# A minibinder for a CENP-V/GFA domain-containing protein

Target, a CENP-V/GFA domain-containing protein from a Gammaproteobacteria bacterium: MKKGRQRLAVFELPATGGCRCGRFRFSFDSKPFVAYTCHCRECRKLTGSAFLTCMHIPAESLTLLKGDPACDLRQTDSGNSLITYFCNRCGGNMYAKNSARPFVVTLHVGSLDKPEKVEVNAHIWLKQKLSWVEIPDGHRRFDESGDWLEDYKDDPSKYGE

Starting minibinder, 84 residues: MLKKRDLTPPQALGVIEMKALDYIAKNQGRVSDEEVVARLREIARRVLAGSPRAAARPEEVERGLREVERELLPVLREVRRRRQ

Predicted starting complex, target first:
């Protein structure tokens, strides 16, 4: 049994995902450089769940293989734009882009074909977390957005292998 | 505050797309297809002025801008539809 060990997933690349009904499919050709859960109210309303599980990859590494997802575009509180992509047939919510992070796409880990390959070790917006959700010992905890998310938002040269 | 970088063509196209989405969102879709296309071209000129690597590949960038345009118009139509 491994205790306290965390690492980001290593996928066989290219990896794939899609919506629940199969109408929309995508691939990606980069390992994630961050993976986390977000407990904010907006993410709970988006999913109907206690939190959203996210991972970030370079935006250019995502390819849509089948279908055109529907989208929802809104302004964030910071004045940036968030566009989320979902299937309007089955409701599957798959990924998002945020103008604050133009080089990044956020994959919703539940839409991956092999979500078990993602190791999550950070949790954000915990000040809005539902009380029954427990965060594993040794994981990184942030009451609001995590500082390390800023490392990648405006510098594409920081995307490593 | 975002730092400017010398961007590759795909990186520049991504920035251009996101800034065009900002324009659509700020106007709540109360802009015409033609206004969005015109703004996309304005945004592209500004981003490419700071991105010599992307500016050096004009055929790749132009092809990408046409793809961005085709992808933005359905978004604009969806924003309009929800406004009603």
């Amino acid at each position: 049994m491994k205790k306290g060990r965390q690492r980001l997933a290593v996928f066989e690349l290219p990896a794939t995902g899609g919506c629940r009904c199969g109408r929309f499919r995508f691939s990606f050709d980069s390992k994630p450089f961050v993976a986390y859960t977000c407990h904010c109210r907006e993410c709970r309303k988006l999913t109907g769940s206690a939190f959203l599980t996210c991972m970030h990859i370079p935006a250019e590494s995502l390819t849509l293989l089948k279908g055109d997802p529907a989208c929802d575009l809104r302004q964030t509180d910071s004045g940036n734009s968030l566009i989320t992509y979902f299937c309007n047939r089955c409701g599957g919510n798959m990924y998002a882009k945020n103008s604050a992070r133009p080089f990044v796409v956020t994959l919703h880990v539940g839409s991956l074909d092999k979500p078990e390959k993602v190791e999550v070790n950070a949790h954000i917006w915990l000040k809005q977390k539902l009380s029954w959700v427990e965060i594993p010992d040794g994981h990184r905890r942030f009451d609001e957005s995590g500082d390390w998310l800023e490392d990648y938002k405006d510098d594409p040269s920081k995307y490593g292998e | 505050m975002l730092k400017k970088r010398d961007l590759t063509p795909p990186q520049a196209l991504g920035v251009i797309e996101m800034k065009a989405l900002d324009y659509i969102a700020k106007n709540q879709g109360r802009v015409s297809d033609e206004e969005v296309v015109a703004r996309l071209r304005e945004i592209a000129r500004r981003v490419l002025a700071g991105s010599p690597r992307a500016a050096a590949r004009p055929e790749e960038v132009e092809r990408g801008l046409r793809e961005v345009e085709r992808e933005l118009l359905p978004v604009l139509r969806e924003v309009r539809r929800r406004r009603q």

The site combined target strands, carrying L73, S81, I83 and K97, with loops carrying S99, P102 and F103. Binder helix 1 lay across both, helix 4 rested near target C71, D72 and L73, and the N-terminal loop reached target F103, D154 and D155.

All structures and binding outcomes here are computational predictions, not experimental measurements. Each trial was compared with the parent sequence, the best design up to that point.

## The middle of helix 1 and its flanks

Trial 1, M18Q, was expected to hurt binding greatly. Binder M18, in helix 1, had nestled against target K97, N98, S99 and P102, whereas the glutamine variant could not be placed reliably. Glutamine has a similar reach but ends in a polar amide, so this pocket probably suited a flexible, nonpolar chain.

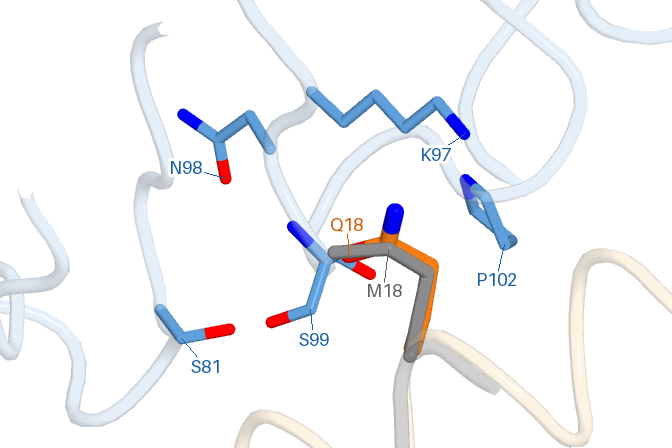
M18Q near target K97, N98, S99 and P102, with the old side chain gray, the new one orange and target residues blue. In every panel, a dashed line is a polar contact in that particular model; some don't hold up in repeat predictions, and the text doesn't count them.

In trial 2, R82F was predicted to be deleterious. Binder R82, on helix 4, had leaned against target D72 and formed a salt bridge with it. Phenylalanine made no lasting contact, presumably because an uncharged ring could not pair with the carboxylate.

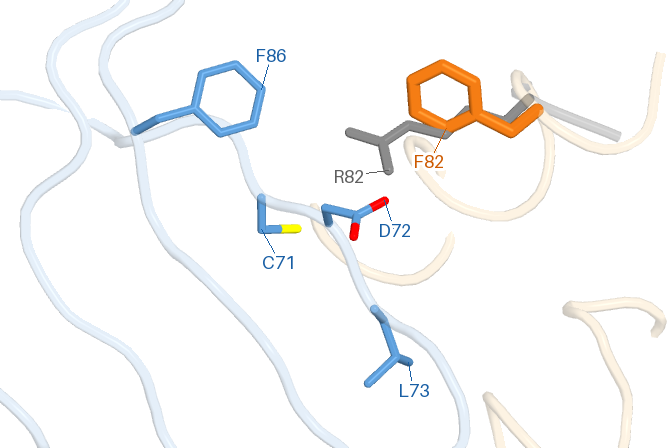
R82F beside target C71, D72 and L73.

With R5K/V75L, trial 3 was less likely to bind, by the model. In the binder, loop residue R5 had paired with target D155, and V75 on helix 4 had touched target C71, L73 and I83. Both swaps were chemically conservative, yet the binding pose became uncertain, and neither could be blamed individually.

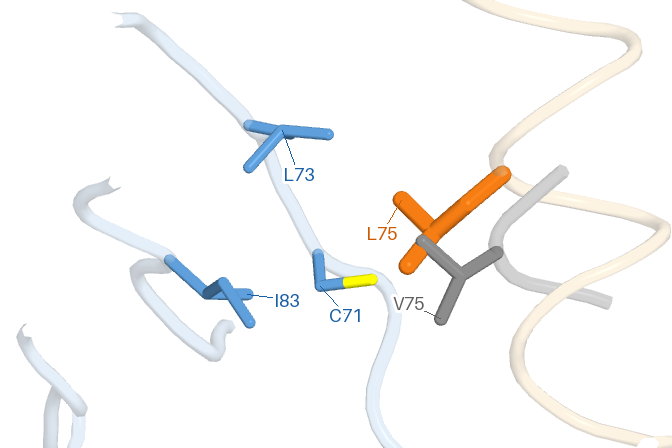
V75L among target C71, L73 and I83.

## Along the face of helix 1

Trial 4 introduced V15Y/E17H, and the modelled interface improved. Binder Y15 met target P102 and F103 as valine had, perhaps covering their rings more fully. Binder H17 gave up the glutamate's salt bridge to target K97 and only grazed target Y85, while binder R5 lost its bridge to target D155. The pair thus gained despite shedding charged contacts, though the credit could not be divided. Both swaps entered the parent sequence.

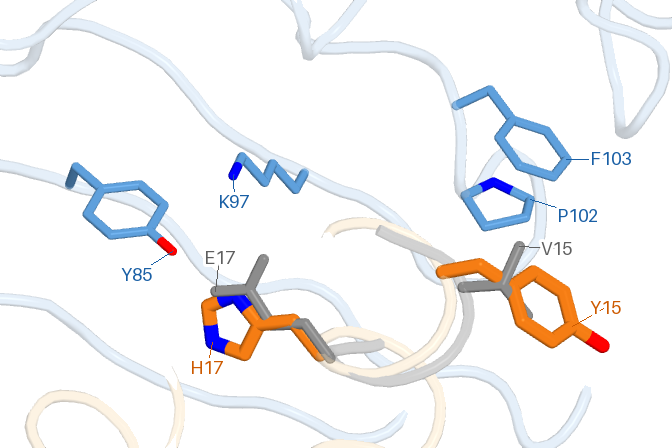
V15Y/E17H with target Y85, K97, P102 and F103.

K26S, in trial 5, was predicted to be neutral. Binder K26 had only brushed target Q75 and G79, and serine still brushed Q75, so the long, charged chain apparently contributed little. Elsewhere, binder R5 gained packing and a backbone hydrogen bond at target D154. The swap was not kept.

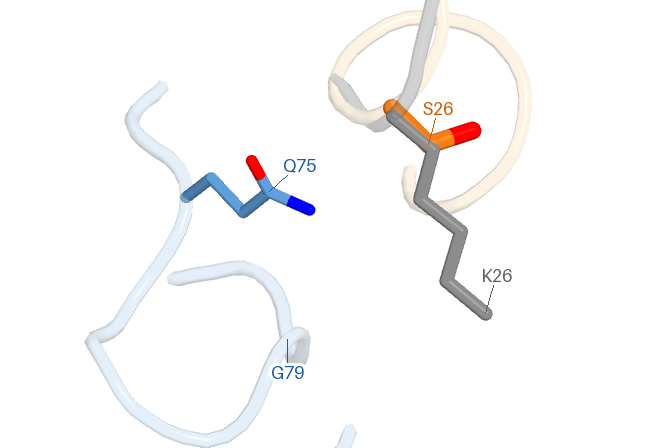
K26S near target Q75 and G79.

Trial 6, D22E, was predicted to destabilize the complex severely. Binder D22 had hydrogen-bonded to the side chains of target S81 and S99 and to the backbone of S81. Glutamate preserved the charge but yielded no dependable pose. Its extra methylene probably pushed the carboxylate beyond the spot where those bonds could form together.

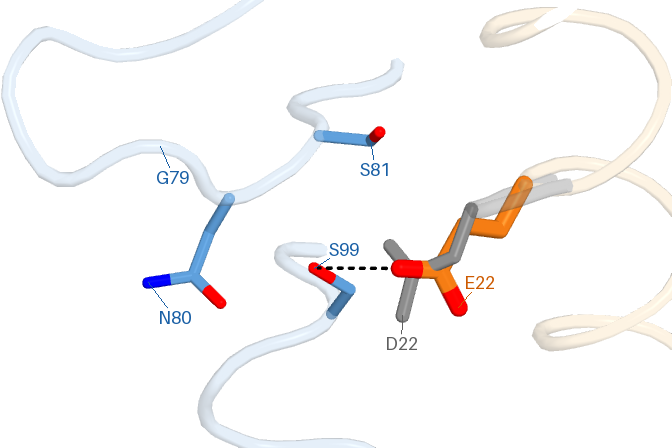
D22E beside target N80, S81 and S99.

## The N-terminal loop and nearby helix 1

In trial 7, L7D made the modelled interface deteriorate sharply. Binder L7 had rested on target F103, and with aspartate there the binder found no convincing position. A short, charged side chain is a poor cover for an aromatic ring and is costly to remove from water, which may explain the loss.

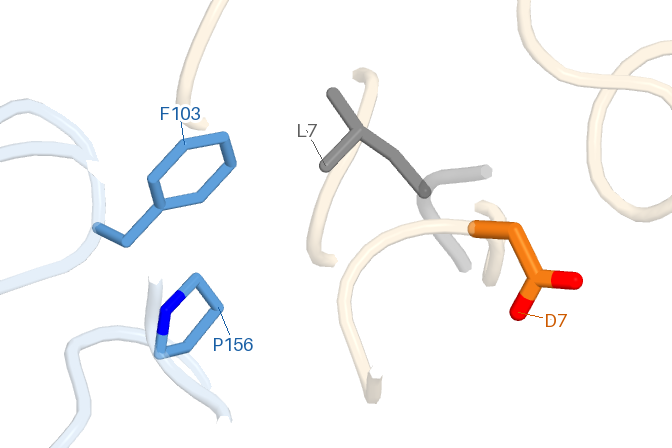
L7D near target F103 and P156.

Trial 8 combined L7F/M18D and was far less likely to bind, by the model. The swaps altered the binder's contact with target F103 and its contact with the pocket between target K97 and P102, and no reliable pose remained. Given M18Q, a charge at position 18 was the likelier cause, but L7F was never tried alone.

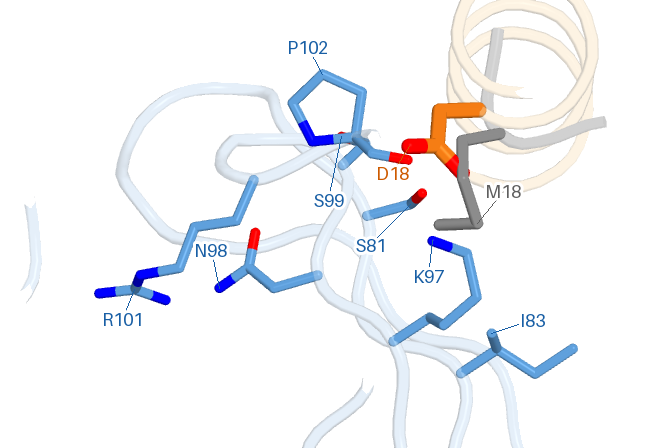
M18D among target K97, N98, S99 and P102.

## The nonpolar surfaces at target L73 and F103

V75I, in trial 9, was expected neither to help nor to hurt. In the parent sequence, binder V75 now lay against target L73 alone, and isoleucine reached target C71 as well. Binder R5 regained its bridge to target D155, but binder V79 lost touch with L73. The changes may have offset one another, and valine stayed.

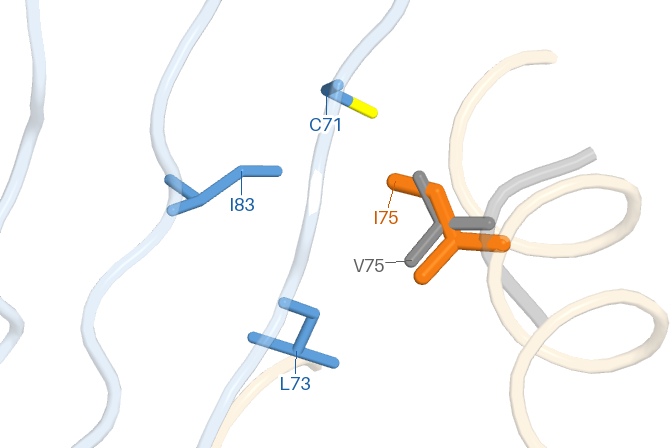
V75I beside target C71, L73 and I83.

Trial 10, L21I, left the modelled interface about as good as before. Binder L21, in helix 1, had contacted target L73 and I83, while isoleucine kept only L73. Binder V75 picked up target C71 as binder I24 slipped off L73. A side chain of equal size seemed merely to redistribute the packing, and it was not adopted.

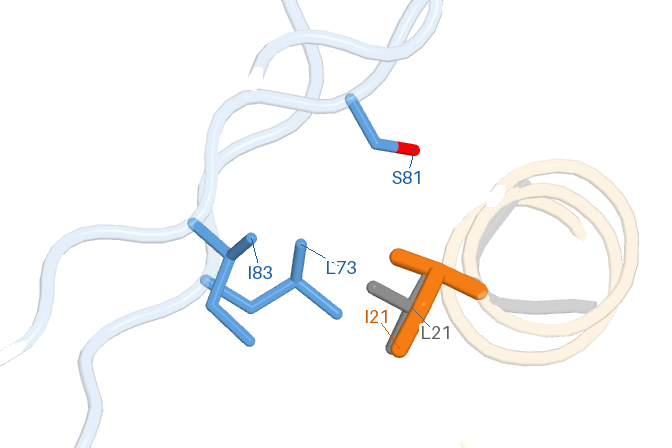
L21I with target L73, S81 and I83.

In trial 11, L21A was predicted to stabilize the complex. Alanine gave up the leucine's packing, but the binder backbone at both A21 and D22 now hydrogen-bonded to target S81. Binder M18 also reached target I83, and binder P10 met target E60. The small side chain probably let helix 1 settle closer than leucine or isoleucine had allowed. L21A joined the parent sequence.

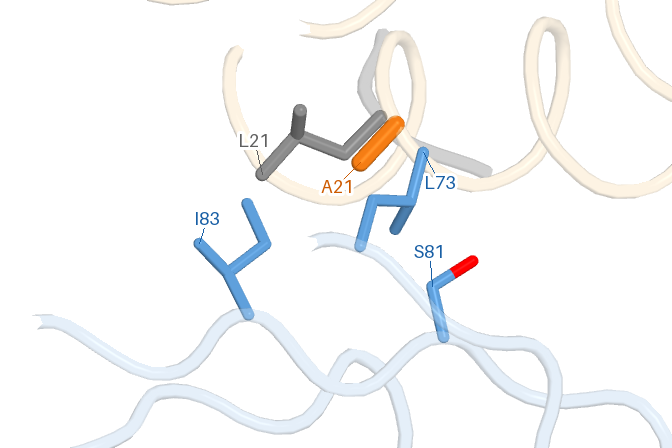
L21A with target L73, S81 and I83.

Trial 12 tested L7W, which was predicted to be neutral. Tryptophan sat against target F103 just as the binder's leucine had. Together with L7D, this suggested that the loop position needed nonpolar surface but gained nothing from extra bulk. Leucine was retained.

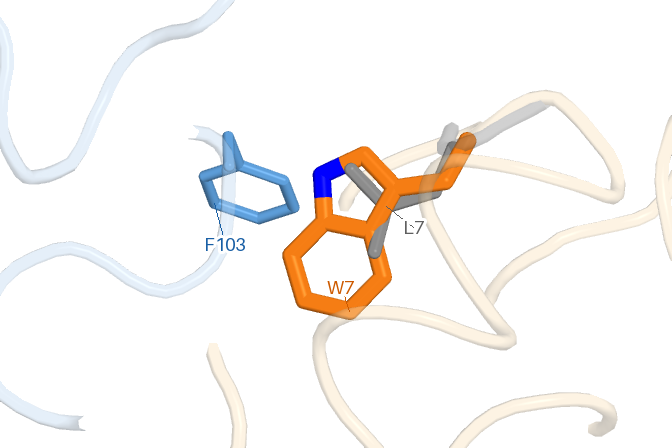
L7W against target F103.

## Around target I83, Y85 and P102

H17F, in trial 13, was expected to hurt. Binder H17 by now lay against target I83, and phenylalanine did too. However, binder E71 on helix 4 lost its packing against target C71 and Y85, along with its hydrogen bond to Y85. The larger, wholly nonpolar ring may have disturbed this neighbouring polar contact.

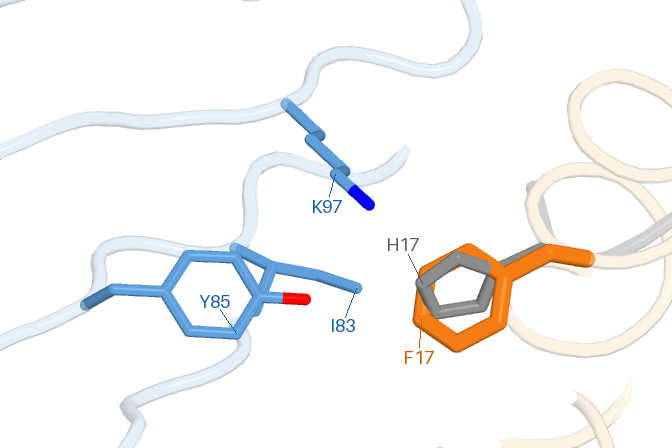
H17F near target I83, Y85 and K97.

Trial 14, H17L/D22L, was predicted to be strongly deleterious. Binder H17 had touched target I83, and binder D22 had bonded to target S81 and S99, but the double variant had no trustworthy pose. Leucine's side chain cannot hydrogen-bond, which made D22L a plausible cause, although H17L could also have contributed.

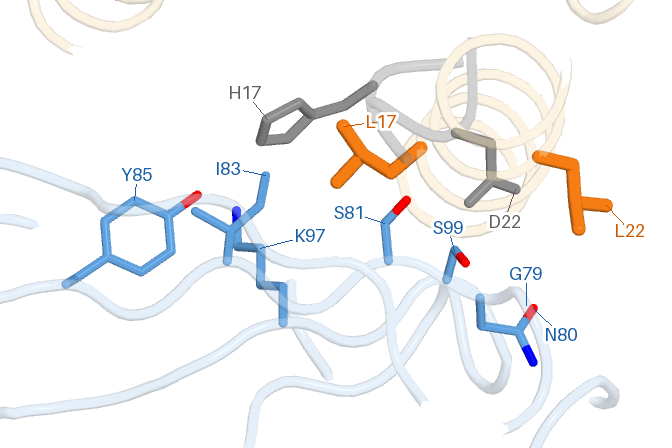
H17L/D22L laid onto the earlier design's pose, with target S81, I83, Y85 and S99.

With E71A in trial 15, the modelled interface deteriorated. Binder E71 had lain against target C71 and Y85 and hydrogen-bonded to the tyrosine, whereas alanine was too short to hold any contact. This supported the inference that the loss of the same contacts had mattered in H17F.

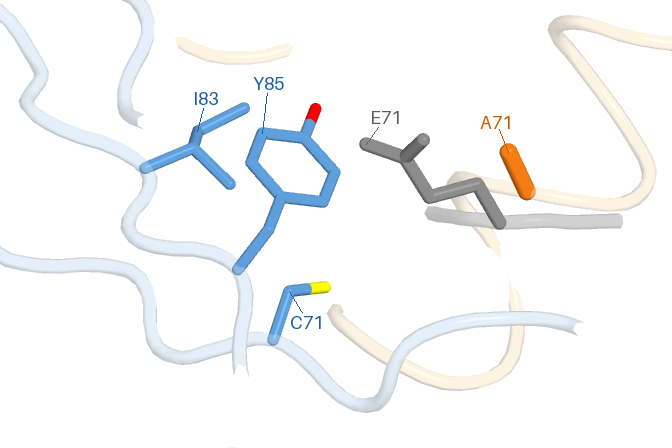
E71A near target C71, I83 and Y85.

Trial 16, G14A, was expected to help. Binder G14 had just grazed target P102, and alanine grazed target A59 too. Such light contacts hardly explained the gain. The methyl group may have filled a small gap or steadied helix 1, since alanine favors a helix more than glycine does. The swap was carried into the parent sequence.

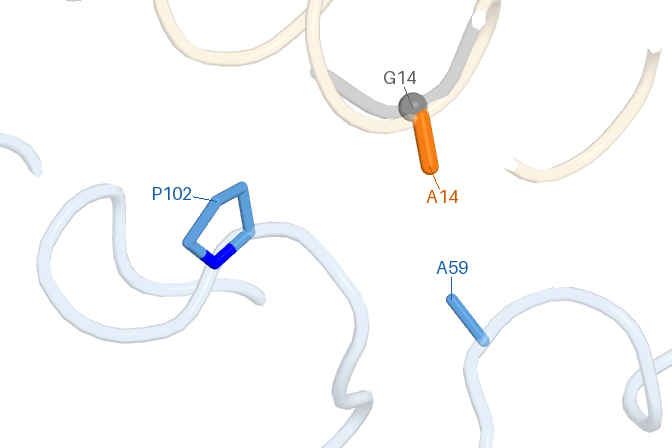
G14A near target A59 and P102.

In trial 17, E69Q was predicted to be neutral. Neither side chain at this helix 4 position held a contact with the target, so its charge apparently mattered little. Binder H17 lost its contact with target I83 without evident cost, and the swap was left out.

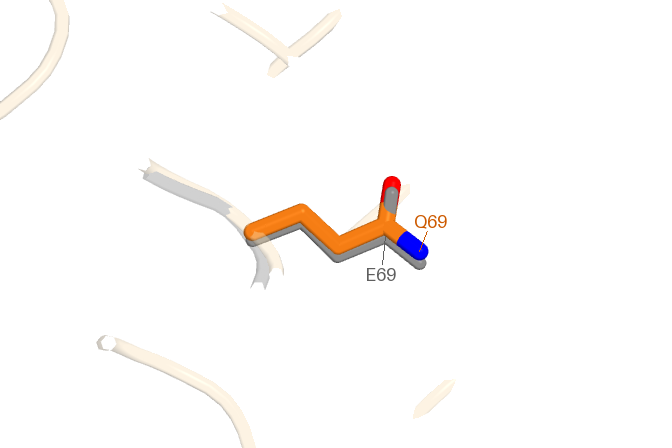
E69Q, with no target residue close enough to be drawn.

## The whole interface

The best design came from trial 16 and carried G14A/V15Y/E17H/L21A. Its modelled interface was confidently placed and much improved over the start.

Final sequence: MLKKRDLTPPQALAYIHMKAADYIAKNQGRVSDEEVVARLREIARRVLAGSPRAAARPEEVERGLREVERELLPVLREVRRRRQ

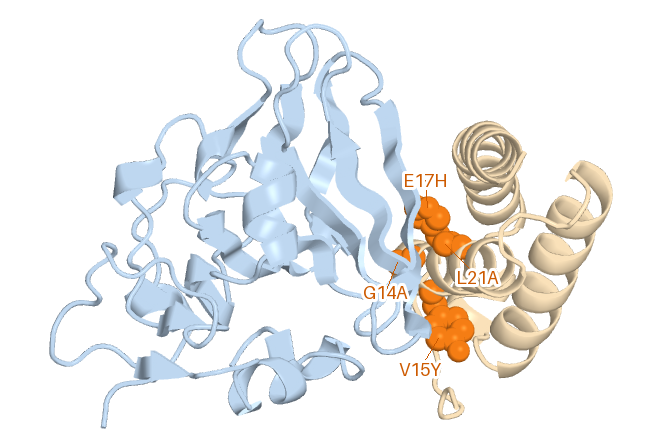
The final complex, with the target pale blue, the binder pale orange and side chains that differ from the start as orange spheres.

The predictions favored a binder anchored through helix 1, with nonpolar M18 in the pocket between target K97 and P102 and short, acidic D22 bonded to target S81 and S99. Alanine was preferred at binder positions 14 and 21, the latter allowing backbone bonds to S81. Binder Y15, over target P102 and F103, and binder H17, by target I83, were favored as a pair.

On the flanks, the predictions favored a nonpolar side chain at binder position 7 against target F103, glutamate at 71 for target Y85, and arginine at 82 for target D72. Binder I24, A25 and V75 supplied nonpolar cover for target L73, while positions 26 and 69 tolerated the swaps tried.

The features to avoid, by the model, were a polar side chain at binder position 18, a negative charge at 7, a longer or nonpolar replacement at 22, phenylalanine at 17 or 82, and trimming E71 to alanine.